The target is ribosomal protein S18-alanine N-acetyltransferase from Candidatus Bathyarchaeota archaeon.

Target sequence: MMQSDLNLLRIVKCQGRHIREVCDIEYKSFSNPFPEEYLIELFRMFPETFLVAELDGQTVGYLVASISGRRAHIISLAVDEKFRGRHVGSILLQTIIDNLKVNGVEEILLEVRLDNIAARRLYEKFGFEAAGDLRGYYEDGGDAALYRLRIY

Starting minibinder sequence: MERRAVRLIKKKYRKKLKLNGNSSSYEERQRVFVRLLLAFLQLFESGKVDEDNIEDVVDELVQRQ

A model of the two together, with the target as the first chain:
Amino acid sequence: MMQSDLNLLRIVKCQGRHIREVCDIEYKSFSNPFPEEYLIELFRMFPETFLVAELDGQTVGYLVASISGRRAHIISLAVDEKFRGRHVGSILLQTIIDNLKVNGVEEILLEVRLDNIAARRLYEKFGFEAAGDLRGYYEDGGDAALYRLRIY
Amino acid sequence: MERRAVRLIKKKYRKKLKLNGNSSSYEERQRVFVRLLLAFLQLFESGKVDEDNIEDVVDELVQRQ
């Protein structure tokens, strides 16, 4: 009980026990969320690049990336609304970039809403560069930017 | 690409079910939806999907169901 009062953010690989909380975050974060069964399959396919952020034993965010050869794609990055502004997204992103470098990845791709200025600034801080615009990418008709990080 | 695939598959698969008068259960439809997402992911991982062909790829996948 008192151990959970420690205010310590940790990034860990996803375990089966996290899946329900990841699904809850996914459903709160996206208008067309991935079904839980798909998240389970991603967990099985990409166990090394499916990361969970824990704060005091509570799942507060997650990130899953795929790897194909020397290219990786961040499939999803989401942070529980209650915990935004506490560097959770930044720490998840830094952790996956470090992991992918060790695995020989040379290029990381992601998509982000054009109107999500904060997320775009975060990605640019990590060295991502805009690589294209994707019209009508989101269900509400919103556009996305394709971002790329090259790892040399 | 996975986010766009979710939207496109959901839209196109629902349209196919409506046109064919499908009586499948919710659980069966969810299993097909997940299977389509996994098939899409495999094509994406093999370099066969880009922003120019994604709608055609999704059309092909949905048509096979």

All structures and outcomes described here are computed predictions, untested by experiment.

Step 1 makes the mutation R4N in helix 1 of the binder, which is expected to reduce affinity sharply. Arg4 rests against the target's Tyr137, and Asn4 does too, so the contacts alone do not explain the loss. A long side chain may cover the aromatic ring better, and asparagine is generally a poorer helix former. The starting design remains the parent, the best design so far, on which the next step is built.

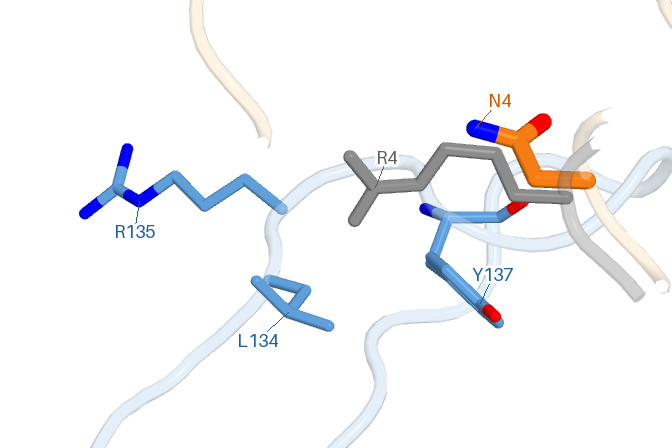
R4N beside target Leu134, Arg135 and Tyr137, with the old side chain in gray, the new one in orange and target residues in blue. Here and below, any dashes link polar atoms that lie close in one sampled model; the text follows the consensus of the predictions, so the two can differ.

Step 2 combines E2R, R3H and R7M in helix 1. The predicted effect is strongly negative. In the parent, Glu2 lies against target Phe34 and Ile75, while Arg7 hydrogen-bonds to the backbone of target Tyr137. Arg3 forms a salt bridge with target Glu26, hydrogen-bonds to Ser76 and touches Phe30, Phe34 and Tyr137. The variant cannot be placed reliably on the target. Losing the arginines' polar interactions is a plausible cause, but no single mutation can be blamed.

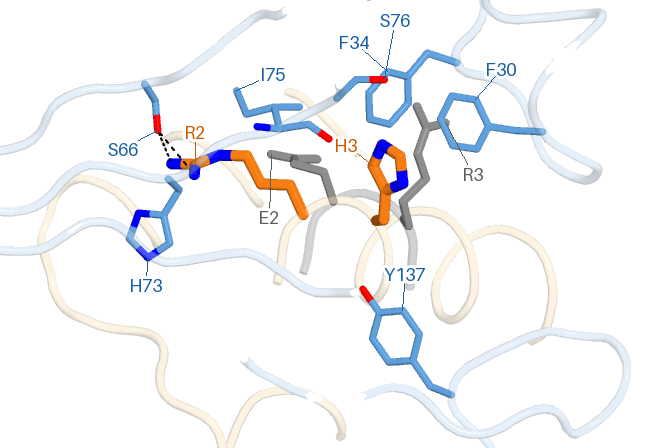
R3H and E2R among target Phe30, Phe34, His73, Ile75, Ser76 and Tyr137.

In step 3, M1R, R3M and L37E together are expected to hurt badly, and the binder's position becomes uncertain. The parent's N-terminal Met1 hydrogen-bonds through its backbone to target Glu111 and Tyr137, which arginine could in principle also do. However, methionine at position 3 cannot form the salt bridge, and L37E puts a charge where helix 2 meets the rings of target Pro35 and Tyr38. Either could contribute to the loss.

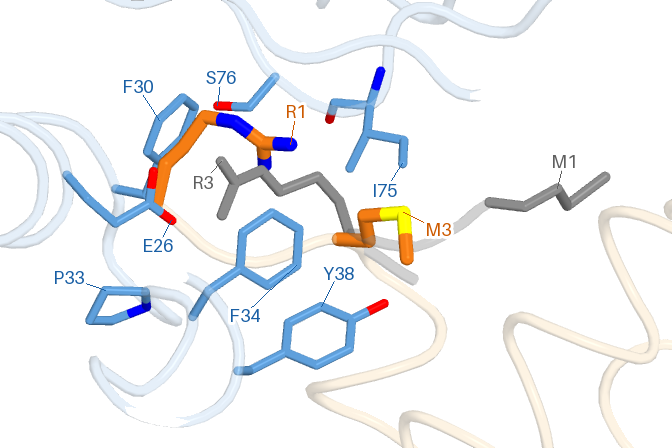
R3M and M1R overlaid on the parent's pose, near target Glu26, Phe30, Phe34 and Ser76.

Step 4 introduces E2F near the start of helix 1 and is expected to enhance affinity. Phe2 keeps the contacts that Glu2 makes with target Phe34 and Ile75, and also reaches His73. An aromatic ring probably suits this largely nonpolar patch better than a carboxylate, which is costly to withdraw from water. The E2F variant becomes the parent.

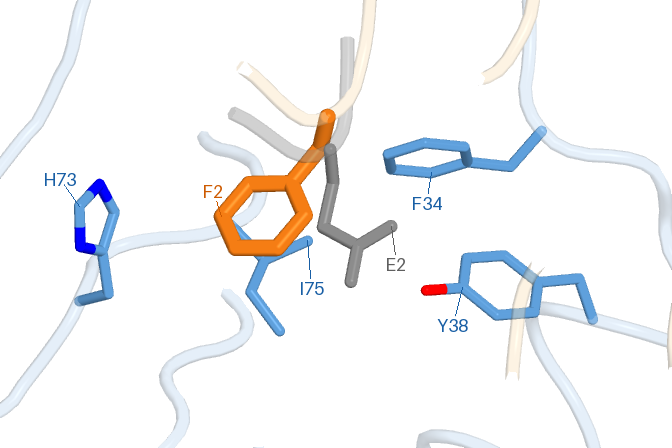
E2F with target Phe34, Tyr38, His73 and Ile75.

Step 5 brings together L37V and F44L in helix 2 and E51K in the following loop, with a large negative predicted effect. In the parent, Leu37 touches target Pro35 and Tyr38, Phe44 touches target His73, and Glu51 touches target Leu134. No dependable bound arrangement emerges for the variant. The smaller hydrophobic side chains may leave gaps, although their effect cannot be separated from that of the charge reversal.

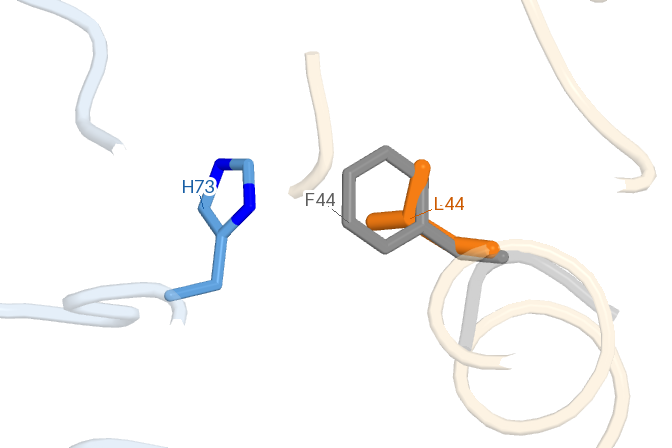
F44L overlaid on the parent's pose, next to target His73.

Step 6, L38N in helix 2, is expected to reduce affinity greatly. The binder's Leu38 lies against target Tyr38 and Glu41, whereas Asn38 retains only Glu41. Elsewhere, binder Val34 also loses target Tyr38, Glu45 loses its hydrogen bond to target Ser66, and Glu51 approaches the like-charged target Glu111. A short polar side chain seems to support this face of the helix less well than leucine.

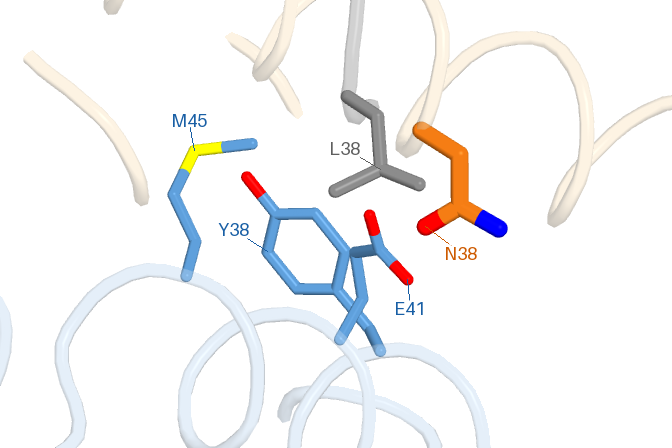
L38N with target Tyr38, Glu41 and Met45.

The mutation in step 7 is R7Y, in helix 1, and it is expected to hurt. Arg7 hydrogen-bonds to the backbone of target Tyr137 and lies along Tyr138 and Glu139 in the same loop. Tyr7 keeps only the contact with Glu139. Arginine's flexible chain, tipped with hydrogen-bond donors, probably reaches the loop backbone in a way that a rigid ring cannot.

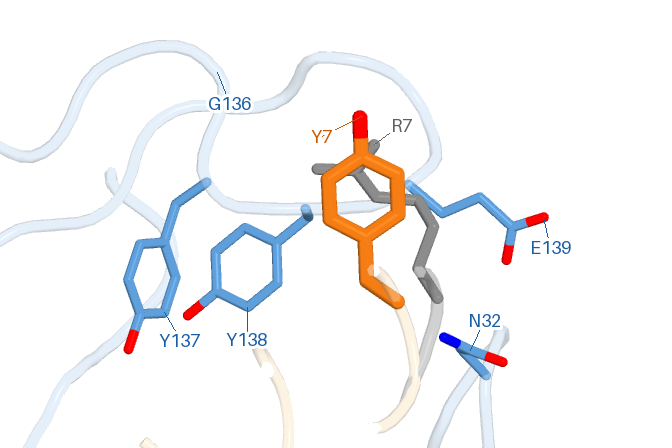
R7Y beside target Asn32, Gly136, Tyr137, Tyr138 and Glu139.

For step 8, L41V in helix 2, the predicted effect is positive. Leu41 touches target Met45 and Phe46, while Val41 sits against target Tyr38, Glu41 and Met45, and the whole binder shifts. Phe2 leaves target Phe34 and His73 for Tyr38 and Leu42, gaining a backbone hydrogen bond to Tyr38, and Met1 loses its bond to target Glu111. The shorter side chain may let helix 2 settle differently against the target's helix. The parent now carries E2F and L41V.

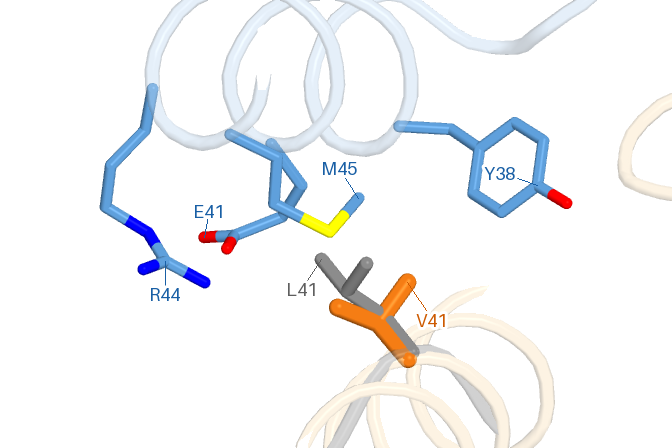
L41V, with the old binder overlaid on the new pose, near target Tyr38, Glu41, Arg44 and Met45.

Step 9 applies Q30T and L38V in helix 2 with I54L in helix 3, a set expected to hurt severely. Neither Gln30 nor Ile54 has a lasting contact with the target, and Leu38 now only grazes target Glu37 and Glu41. Even so, the variant has no well-defined position on the target. The contacts offer little explanation, and the cause may lie in the binder's own fold.

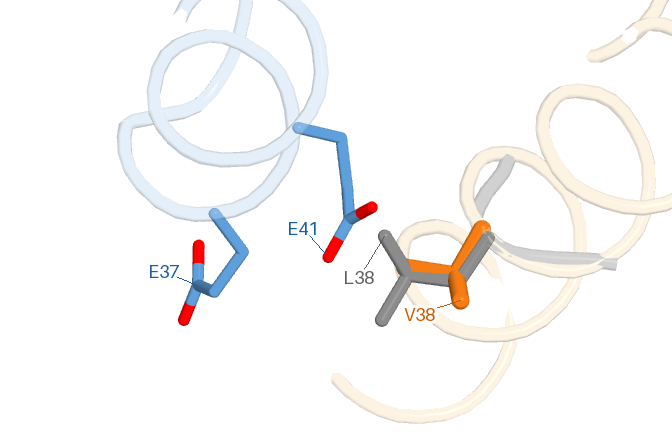
L38V overlaid on the parent's pose, near target Glu37 and Glu41.

Step 10 makes R3K in helix 1, and affinity is expected to be much reduced. In the parent, Arg3 pairs with target Glu26, lies against Phe30 and Phe34, and hydrogen-bonds to Ser76 and the backbone of Asn32. With Lys3, the binder cannot be docked with confidence. Since lysine preserves the positive charge, the site appears to need arginine's flat guanidinium group, which can donate hydrogen bonds in several directions while resting against aromatic rings.

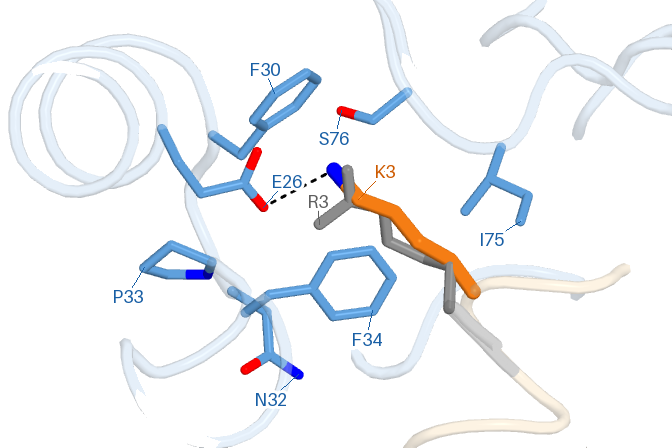
R3K among target Glu26, Phe30, Asn32, Phe34 and Ser76.

In step 11, F44V in helix 2 has a strongly negative predicted effect. Phe44 covers target Met45 and Phe46 in the parent, but Val44 merely brushes target Ser68. The binder moves, returning Met1 and Phe2 toward their earlier partners, and Phe2 gives up target Tyr38 and Leu42. Valine is probably too small to replace the surface that the ring supplies.

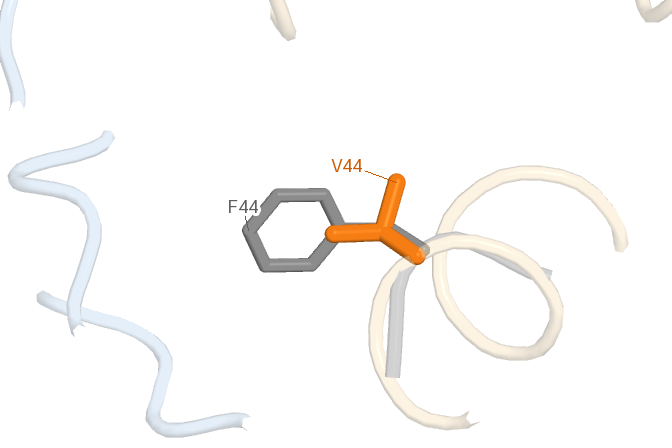
F44V, with the old binder overlaid on the new pose and no target residue close enough to draw.

Step 12 joins V6S in helix 1 to F40R and V41F in helix 2. Together they are expected to reduce affinity steeply. The parent's Val6, Phe40 and Val41 all meet target Tyr38, though Phe40 does so only lightly, and Val6 also contacts target Asn32 and Phe34. The variant's placement is unresolved. Added polarity around these rings or crowding at position 41 could each be responsible.

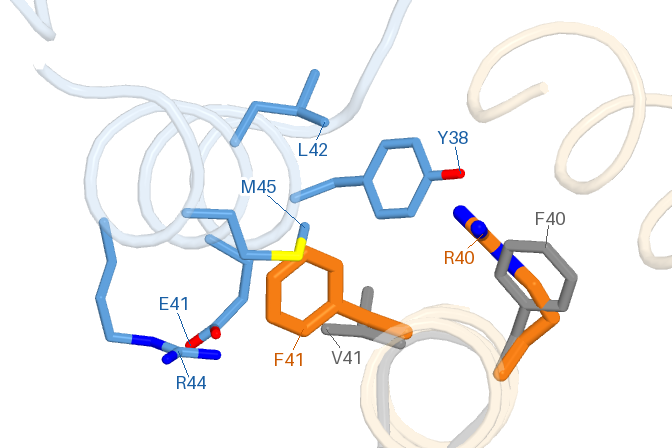
V41F and F40R overlaid on the parent's pose, near target Tyr38, Glu41, Leu42 and Met45.

Step 13 tests F40I in helix 2, which is expected to hurt. The faint contact between Phe40 and target Tyr38 disappears, and Ile40 finds no steady partner. The binder also shifts, drawing Phe2 away from target Tyr38 and Leu42. So little direct contact is lost at position 40 that the ring may matter mainly for holding the binder's shape.

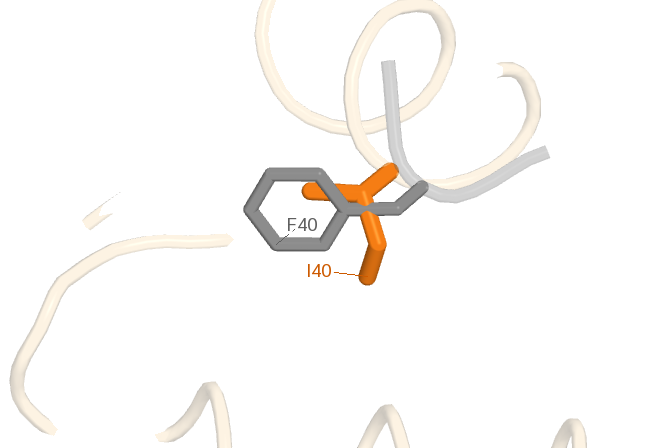
F40I, with the old binder overlaid on the new pose and no target residue within drawing range.

With E45M in helix 2, step 14 is expected to reduce affinity substantially. The binder's Glu45 touches target Met45 and forms a salt bridge with target Arg44, although it also lies near the like-charged Glu41. The new methionine instead contacts target Phe46 and Ser68, with a backbone hydrogen bond to Ser68, as the binder changes position. These contacts apparently do not make up for the salt bridge and for Phe2 again leaving target Tyr38 and Leu42.

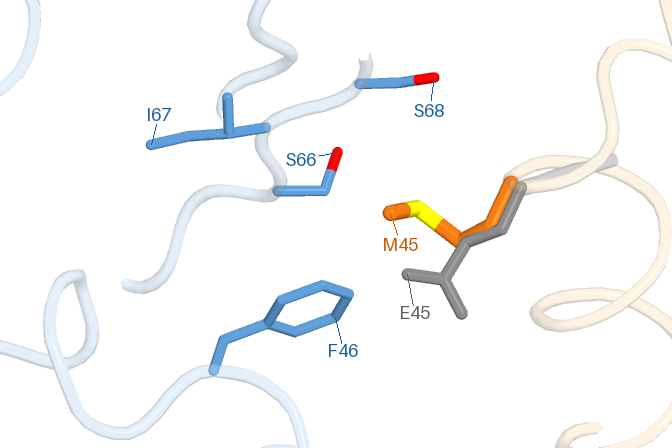
E45M, with the old binder overlaid on the new pose, near target Phe46, Ser66, Ile67 and Ser68.

Step 15 combines R4M and V6I in helix 1 with F44L in helix 2, and the predicted effect is heavily negative. In the parent, Arg4 skims target Tyr137, Val6 fits against target Asn32, Phe34 and Tyr38, and Phe44 rests on target Met45 and Phe46. The variant yields no trustworthy model of the complex. The result agrees with a need for a large side chain at position 44, but does not isolate it.

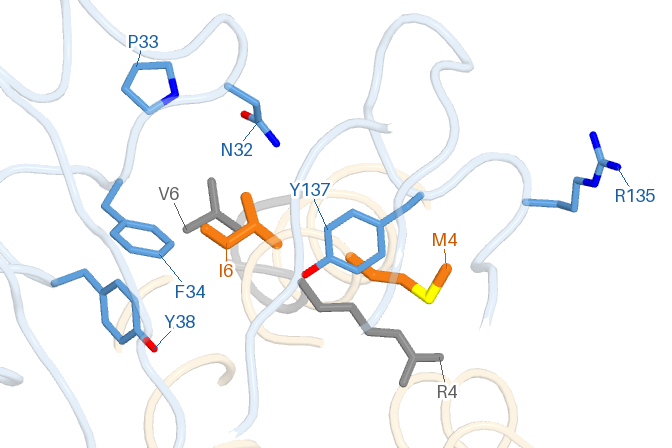
V6I and R4M with target Asn32, Phe34, Tyr38 and Tyr137.

Step 16, L38I in helix 2, is expected to hurt greatly. Leu38 makes only glancing contact with target Glu37 and Glu41, and Ile38 settles against Glu41, so the local contacts do not account for the loss. The binder shifts, restoring the Met1 backbone bonds to target Glu111 and Tyr137 while separating Phe2 from target Tyr38 and Leu42. Because leucine and isoleucine are isomers, shape seems to matter here as well as hydrophobicity.

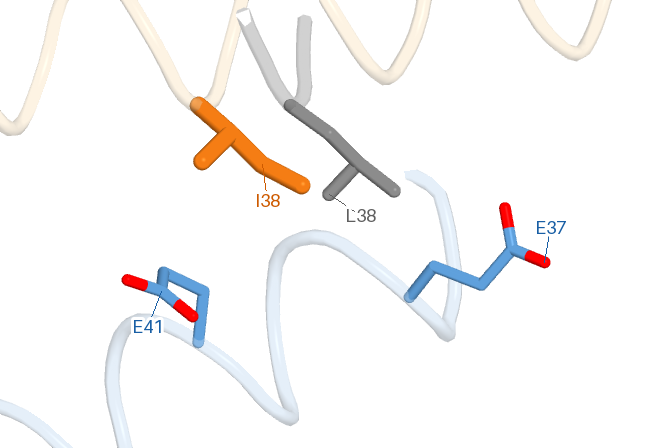
L38I beside target Glu37 and Glu41.

Step 17 combines V6F in helix 1 with L38V and V41T in helix 2, and is expected to enhance affinity. Phe6 keeps target Asn32 and Phe34 and exchanges Tyr38 for Pro35. Val38 lies against target Tyr38 and Glu41. Thr41, similar in shape to valine but bearing a hydroxyl, hydrogen-bonds to target Tyr38 while touching Met45 and Phe46. The added ring and hydrogen bond are plausible contributors, but no mutation can be credited alone.

The binder shifts as well: Met1 bonds to target Glu111 and Tyr137, and Phe2 leaves target Tyr38 and Leu42. The same exchange accompanies losses in steps 11, 13, 14 and 16, so it cannot by itself decide the outcome. All three mutations are kept.

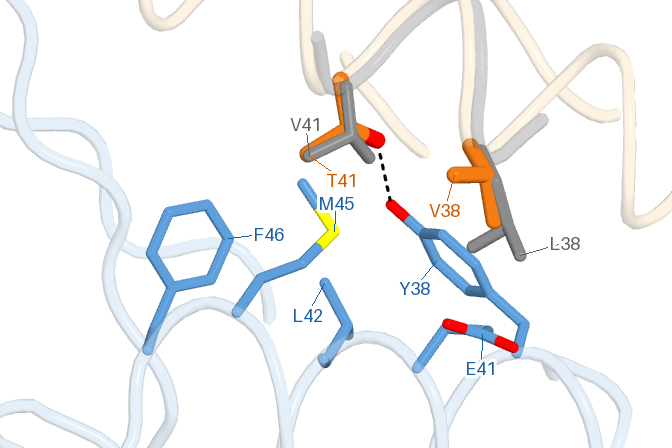
V41T and L38V, with the old binder overlaid on the new pose, near target Tyr38, Glu41, Met45 and Phe46.

The best design overall comes from step 17. It carries E2F, V6F, L38V and L41T, the last reached by way of valine, and its predicted improvement over the starting design is large.

Final sequence: MFRRAFRLIKKKYRKKLKLNGNSSSYEERQRVFVRLLVAFTQLFESGKVDEDNIEDVVDELVQRQ

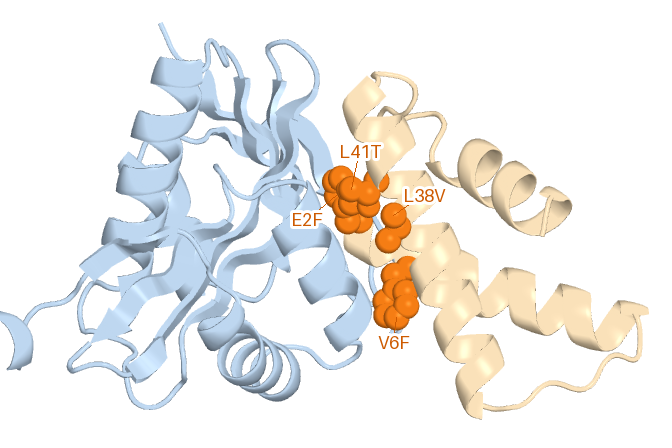
The final complex, with the target in pale blue, the binder in pale orange and side chains that differ from the start as orange spheres.

On helix 1 of the binder, the predictions favor arginines alongside aromatic rings. Arg3 links target Glu26 and Ser76 beside Phe30 and Phe34, and even lysine is a poor substitute. Arg4 and Arg7 engage the target loop around Tyr137, aided by the backbone of Met1. Phenylalanine is preferred to glutamate at position 2, next to target His73 and Ile75. Phe6 fits against target Phe34 and Pro35, although it is supported only in combination with Val38 and Thr41.

On helix 2, the predictions favor nonpolar side chains at positions 34, 37 and 38 around target Tyr38, a small residue such as valine or threonine at position 41, and phenylalanine at positions 40 and 44. Glutamate is preferred to methionine at position 45, though its salt bridge is absent from the final complex. Position 38 calls for care, since asparagine and isoleucine are each expected to hurt, while valine appears in both a losing and a winning combination. Above all, the predictions argue against replacing the helix 1 interface arginines, shrinking Phe44, or assuming that a residue with little target contact is free to change.